Researcher: The target is the DUF6593 domain-containing protein from Lentinula, and the binder is a minibinder of 68 residues.
Target sequence: MSINLYQKRAHLEPILNNVFQDAEGHTVYDCHTPHTISPHRTTTISKSLSNEGREGFEYVAQIDWRTIRSSKIRFANGRLGGQEVEINKYLRKDGWSLMSGTGRNYTFTCEDGEDYTWRNGTLHLRMFRRDDLDNPVAVYTRETFTKGGHLEVFPSAQHLMDEIIVTFIYAEQKNVETTTTTVLASS
Starting binder sequence: DAERYRVRFIRLAEDRSDLEFLKRYLPKLRPSDNPARSLYRAFSDPADRERFRRLLARRDPDAAARLD

In silico complex, binder last:
């Protein structure tokens, strides 16, 4: 059975300041990026403890956004040695989407030792095993004018939920930025 | 906030021809309670309006139903 996460309707920065809720409206992941004048923004991703019968949130990862230098990523203890790493060493660019002005694909190795790729489409962002590009293991359906965004994670990848969320947030944010640049260049 | 709607409109494109079509009209987009209807009404060519309606209906049929 798939895990399904739903976004609330879009705000100014919908993916970087959003909650991901189950079908019953309970928050599962929180993505928070404080507004600042500084060119450095930090996104903190947290996971609800309610499935463990506890209140509050557990820290999952941080993304430090940079415009000049490579952005950085840090996971909670146990991943990447607890160290902050350059995100392009973890989430490797793997070609452009069919319409290159709308984004790119990204490949990464998860803690199960397998390689996965987020592939960008217009309506969907889909995650695949690198050795099986016909059968997605996770599908993000983008928001429309009447519906919020929705991430589905199939059973074969549910052991990677934290990595899926973190890599999804990065990939989707970068693809929004690429699309925005394309729109502005046409003005 | 018009820029956020522009990304949403660009993402209706299925190929490069759709992308160029949508880009031609996006500079006319203004903030609105119903930005899809606002853009729809900015098309002067009936064929362009119908093309836009079809692109929208594939992804958001409820929004397409409200264009009138």
């Amino acid at each position: 059975m798939s895990i399904n996460l739903y976004q609330k309707r879009a705000h100014l920065e919908p993916i970087l300041n959003n909650v991901f809720q189950d079908a019953e409206g309970h928050t599962v992941y929180d993505c928070h990026t404080p507004h600042t004048i500084s060119p450095h923004r930090t996104t903190t991703i947290s996971k609800s403890l309610s499935n463990e019968g506890r209140e509050g949130f557990e820290y999952v990862a941080q993304i430090d956004w940079r415009t000049i230098r490579s952005s950085k990523i840090r996971f909670a203890n146990g991943r990447l040695g607890g160290q902050e790493v350059e995100i392009n060493k973890y989430l490797r660019k793997d070609g452009w989407s069919l319409m290159s002005g709308t984004g790119r694909n990204y490949t990464f190795t998860c803690e199960d030792g397998e390689d996965y790729t987020w592939r960008n489409g217009t309506l969907h962002l889909r995650m695949f095993r690198r050795d099986d590009l016909d059968n997605p293991v996770a599908v993000y359906t983008r928001e429309t004018f009447t519906k919020g965004g929705h991430l589905e994670v199939f059973p074969s990848a549910q052991h990677l939920m934290d990595e899926i969320i973190v890599t999804f947030i990065y990939a989707e944010q970068k693809n929004v930025e690429t699309t925005t640049t394309t729109v502005l260049a046409s003005s | 906030d018009a820029e956020r709607y522009r990304v949403r409109f660009i993402r209706l494109a299925e190929d490069r021809s759709d992308l160029e079509f949508l880009k031609r009209y996006l500079p006319k987009l203004r903030p609105s309670d119903n930005p899809a209807r606002s853009l729809y009404r900015a098309f002067s060519d009936p064929a362009d309006r119908e093309r836009f309606r079809r692109l929208l209906a594939r992804r958001d049929p409820d929004a397409a139903a409200r264009l009138d």
All structures and binding outcomes discussed here are computed, and none has been measured. For the first step, take two replacements together: R4H in helix 1 and D60E in the loop after helix 4. Would that variant outcompete the working design for the target?

Modeller: No, it would plausibly lose; predicted binding is clearly weaker. In the working design, the R4 side chain hydrogen-bonds to the backbone of target L12 and rests against that residue. The D60 side chain hydrogen-bonds to target T144 and T146, and to the backbone of F145 and T146. The model can't settle H4 or E60 into a reliable position, so both sets of contacts are in doubt. Histidine is smaller than arginine and mostly uncharged, while glutamate keeps aspartate's charge but is longer. Either change could be responsible. R4 and D60 stay.

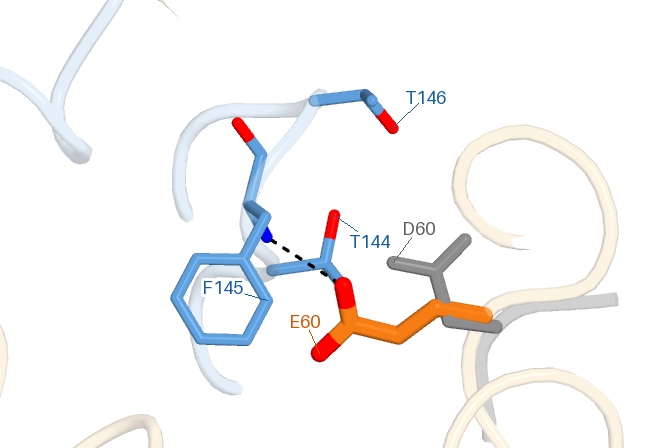
D60E near the target's T144, F145 and T146 (blue), with the old side chain in gray and the new one in orange. These views use one predicted model apiece and draw its polar contacts as dashes; only those that persist from model to model count as bonds in the text.

Researcher: Next, R8L in helix 1 with L19Q in helix 2. Does this pair affect how the binder binds the target?

Modeller: It seems to: predicted binding clearly improves. R8 forms a salt bridge with target E143 and lies against F145. L8 gives up the salt bridge but still touches both residues. Q19 keeps L19's contact with target M99 and adds a side-chain hydrogen bond to the backbone of S100. Nearby, binder R4 gains a salt bridge with E143 and a hydrogen bond to the backbone of A10, and binder Y5 now touches F145. A likely reason is that nonpolar leucine suits aromatic F145 while R4 takes over the charge pairing. The two replacements aren't separated, so they share the credit. The working design now carries R8L and L19Q.

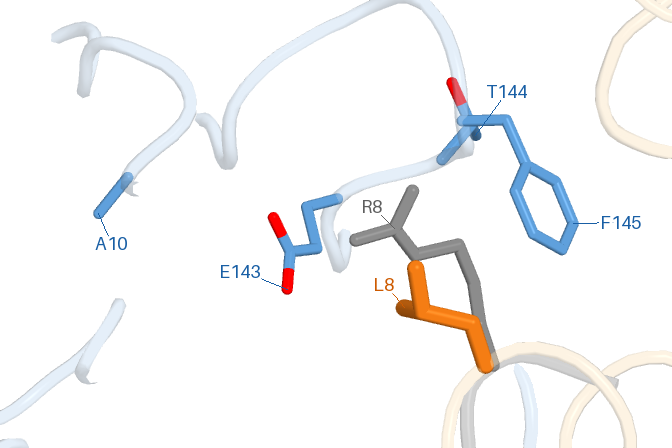
R8L beside the target's A10, E143, T144 and F145.

Researcher: Now R6K in helix 1 and D62E in the short helix 5. Does the pair leave the binding affinity intact?

Modeller: No, predicted affinity increases, by a clear margin. R6 rests on target V183, whereas K6 rests on its neighbor L184. D62 has only a marginal contact with target T146, and E62 makes a fuller one. Both replacements preserve charge, so the gain may come from size and reach, with glutamate's extra length helping at T146. Again, the pair earns the result jointly. R6K and D62E join the working design.

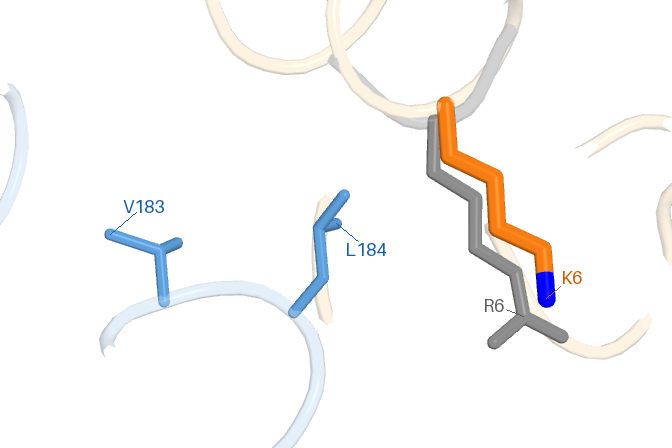
R6K beside the target's V183 and L184.

Researcher: Would L8M plus D60T outcompete the working design?

Modeller: No, it would plausibly lose, and the predicted drop is large. M8 keeps L8's contacts with target E143 and F145 and adds T144. T60 still touches T144 and T146 but makes none of D60's hydrogen bonds. Elsewhere, binder A36 loses F145, R59 loses its hydrogen bond to T122, and E62 loses T146, while R11 gains a hydrogen bond to N175. Losing the negative charge at position 60 is a plausible cause, though L8M can't be cleared. L8 and D60 remain.

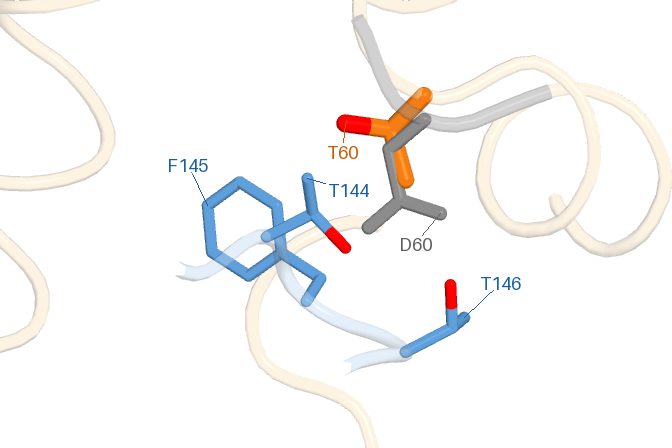
D60T beside the target's T144, F145 and T146.

Researcher: What about L8R with E62D, which puts back two of the original residues? Does it affect how the binder binds?

Modeller: It seems to: predicted binding clearly weakens. R8 regains a salt bridge with target E143 and still touches F145. But binder R4 loses its hydrogen bonds to the backbone of A10 and H11, along with its contact with H11, and D62 is back to a marginal touch on T146. Perhaps two positive side chains sharing E143 are less useful than one beside a leucine. The result covers both replacements, so L8 and E62 both stay.

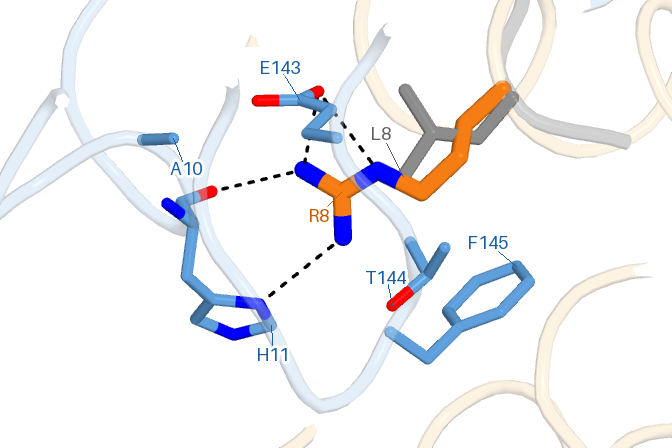
L8R beside the target's A10, H11, E143, T144 and F145.

Researcher: Take R59H alone, in helix 4. Is affinity left intact?

Modeller: No, predicted affinity drops, clearly. R59 hydrogen-bonds to target T122 and rests on L123. H59 keeps L123 but not the hydrogen bond. Histidine is shorter and mostly uncharged, which may leave it a poorer partner here. With a single replacement, the loss belongs to R59H itself, and R59 is kept.

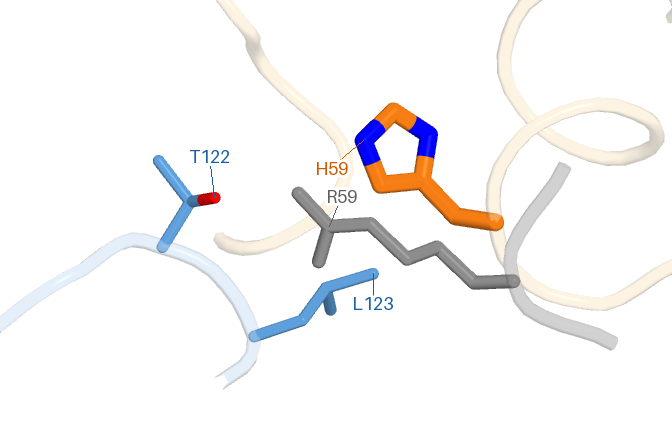
R59H beside the target's T122 and L123.

Researcher: And D60N alone: would it outcompete the working design?

Modeller: No, it would plausibly lose, by a large predicted margin. D60's hydrogen bonds run to target T144 and T146 and to the backbone of F145 and T146; the model finds no dependable placement for N60. Asparagine is almost the same size as aspartate but has no charge, so the negative charge itself probably matters. This step tests position 60 by itself, and D60 stays.

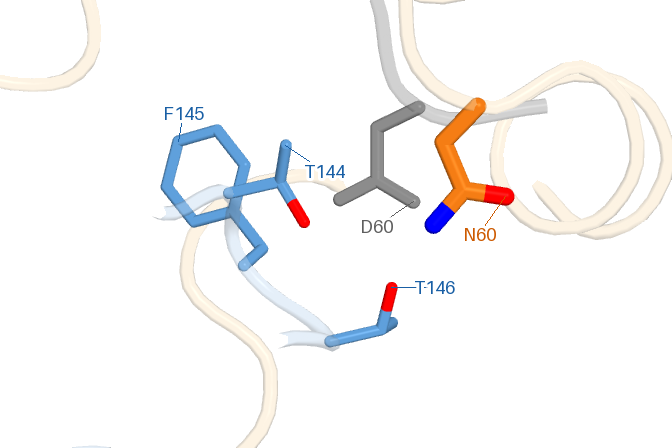
D60N, laid onto the earlier design's pose, beside the target's T144, F145 and T146.

Researcher: K23Q in helix 2 with R59N in helix 4: does that affect how the binder binds?

Modeller: It seems to: predicted binding weakens sharply. K23 hydrogen-bonds to target S186 and to the backbone of V183, which it also touches. Q23 retains only a contact with S186. N59 keeps L123 but loses the hydrogen bond to T122. Binder K6 moves from L184 to V183, I10 loses L184, and Q19 loses M99. Both replacements remove a positive charge, a plausible shared cause, but the step can't divide the blame. K23 and R59 remain.

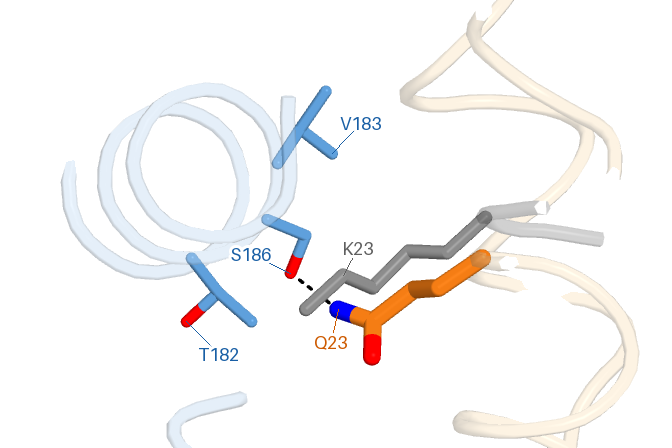
K23Q beside the target's T182, V183 and S186.

Researcher: Does A36V in helix 3, combined with R59H, leave affinity intact?

Modeller: No, predicted affinity drops, clearly. V36 touches target F145 just as A36 does. H59 again holds L123 without the hydrogen bond to T122, and binder V7 loses T179. R59H alone is already predicted to weaken binding, so it may account for this result, and A36V can't be judged from it. Neither replacement is kept.

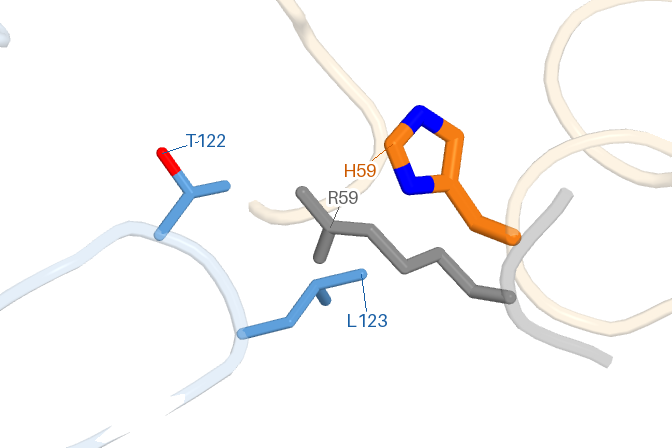
R59H, made together with A36V, beside the target's T122 and L123.

Researcher: Would E3Q in helix 1 plus D60E outcompete the working design?

Modeller: No, it would plausibly lose, with a clear predicted drop. E3 rests on target T180, while Q3 makes only marginal contact with T180 and L184. E60 touches T144 and F145 and hydrogen-bonds to the backbone of F145, but D60's other hydrogen bonds are gone, and binder E62 loses T146. Since E60 is still negative, its extra length may be what fits poorly. E3Q could also contribute. E3 and D60 stay.

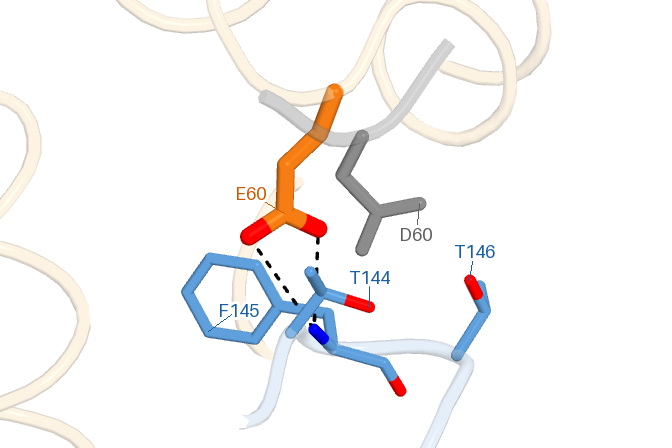
D60E, made together with E3Q, beside the target's T144, F145 and T146.

Researcher: A36P alone, then. Does it affect how the binder binds?

Modeller: It seems to: predicted binding clearly improves. P36 touches target F145, as A36 did. Around it, binder V7 gains T180 and K23 gains T182; K6 moves from L184 to V183, I10 loses L184, and Q19 loses its contact with M99. Proline offers F145 a larger nonpolar surface than alanine, which may help, but this mix of gains and losses doesn't really explain the result. The working design now carries A36P.

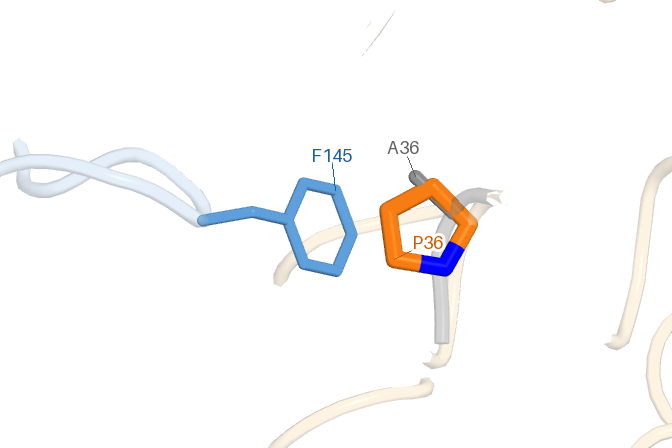
A36P beside the target's F145.

Researcher: D15T, in the loop between helices 1 and 2: is affinity left intact?

Modeller: Yes, predicted affinity is about the same. Both D15 and T15 make only marginal contact with target M99. Binder R4 loses its hydrogen bond to the backbone of A10, with no clear cost. The charge at position 15 probably matters little because the residue hardly meets the target. With nothing gained, D15 stays.

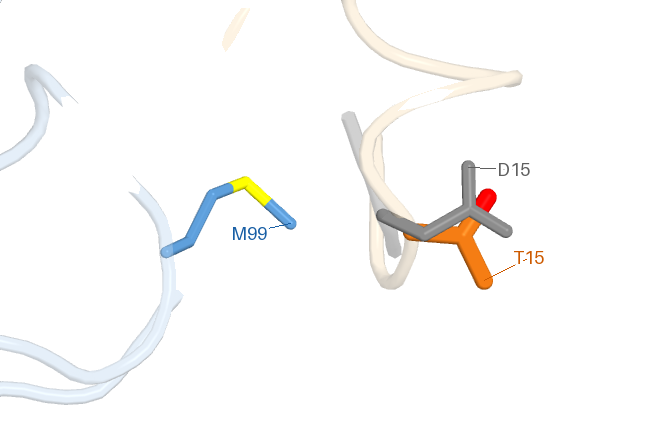
D15T beside the target's M99.

Researcher: Would R59H outcompete the working design now that P36 is in place?

Modeller: No, it would plausibly lose, again by a clear predicted margin. In this version R59 touches target L123 without a hydrogen bond to T122, and H59 touches L123 too. So losing that hydrogen bond can't be the whole story; arginine's greater length and steady charge may matter more. Binder K23 also gives up T182 and S186 while gaining a hydrogen bond to the backbone of V183. K6 and I10 now touch L184, with K6 leaving V183. R59 stays.

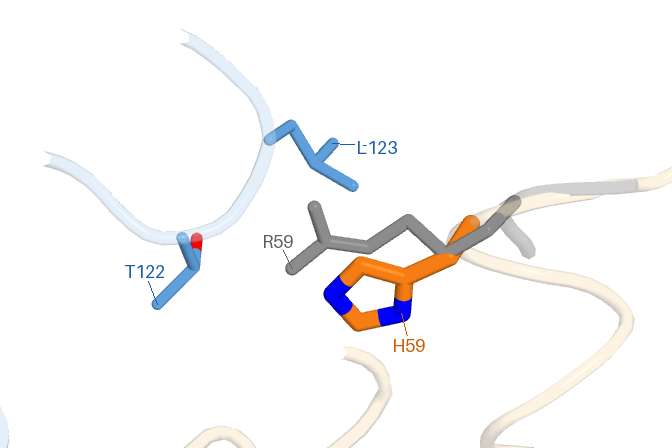
R59H, in the design carrying P36, beside the target's T122 and L123.

Researcher: Add E50A, also in helix 4, to R59H. Does the pair affect how the binder binds?

Modeller: It seems to: predicted binding clearly weakens. Neither E50 nor A50 has a steady contact with the target, and H59 keeps only L123. Binder R4 loses its contact with H11 and its hydrogen bond to the backbone of A10, while K23 gains contact with V183 and a hydrogen bond to its backbone. R59H alone gives a similar verdict, so it may be the main cause; E50A on its own remains untested. Both original residues stay.

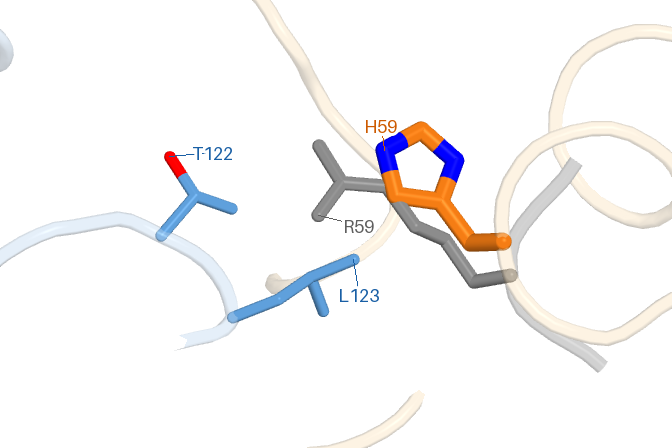
R59H, made together with E50A, beside the target's T122 and L123.

Researcher: E14D, in the same loop as D15: is affinity intact?

Modeller: Yes, predicted affinity is about the same. E14 makes marginal contact with target M99, and D14 does so with M99 and T122. Binder R4 loses its hydrogen bond to the backbone of A10, and L26 loses V183. The charge is unchanged at a spot that hardly meets the target, which fits a neutral result. E14 stays.

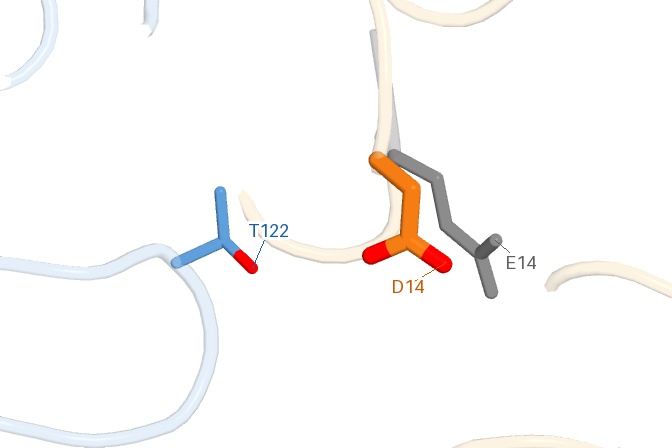
E14D beside the target's T122.

Researcher: Would E14H with P36K outcompete the working design?

Modeller: No, it would plausibly lose, by a large predicted margin. H14 is as marginal at target M99 as E14, and K36 still touches F145. Binder I10 loses T179, and K23 loses T182 and S186, while Q19 regains M99. A charged lysine is probably a poorer match than proline for aromatic F145, though E14H may share the blame. E14 and P36 stay.

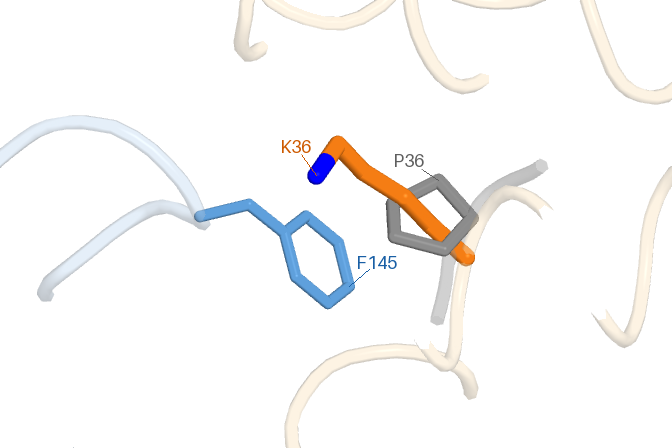
P36K beside the target's F145.

Researcher: Which design stands as the best, then?

Modeller: The one carrying R6K, R8L, L19Q, A36P and D62E, which is predicted to bind far better than the start.
Final binder sequence: DAERYKVLFIRLAEDRSDQEFLKRYLPKLRPSDNPPRSLYRAFSDPADRERFRRLLARRDPEAAARLD

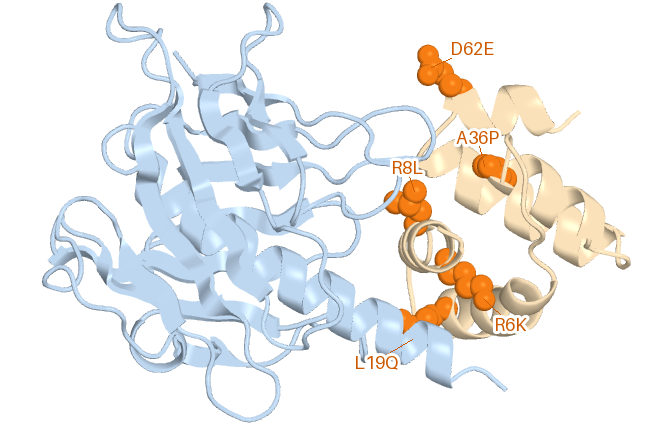
The whole final complex, with the target in pale blue, the binder in pale orange, and the side chains that differ from the start as orange spheres.

Researcher: What does this target want from a binder?

Modeller: The predictions favor a short, negative side chain at position 60, facing target T144 to T146. Asparagine fails there alone, and threonine and glutamate fail in pairs. They also favor arginine at 59, beside L123: histidine loses every time, twice as the only change, and asparagine loses alongside K23Q.

Around F145, they favor nonpolar side chains: proline at 36, supported by a step of its own, and leucine at 8, seen only in pairs. Lysine at 36 is best avoided, though that evidence is also paired.

Positive residues look useful at 4, near L12 and E143, and at 23, near V183 and S186, but each was tested only in company. K6, Q19 and E62 arrived in winning pairs, so their separate worth is unknown. Positions 14 and 15 hardly meet the target and tolerate E14D and D15T, so they promise little. Above all, the predictions warn against giving up the charge at 60 or the arginine at 59.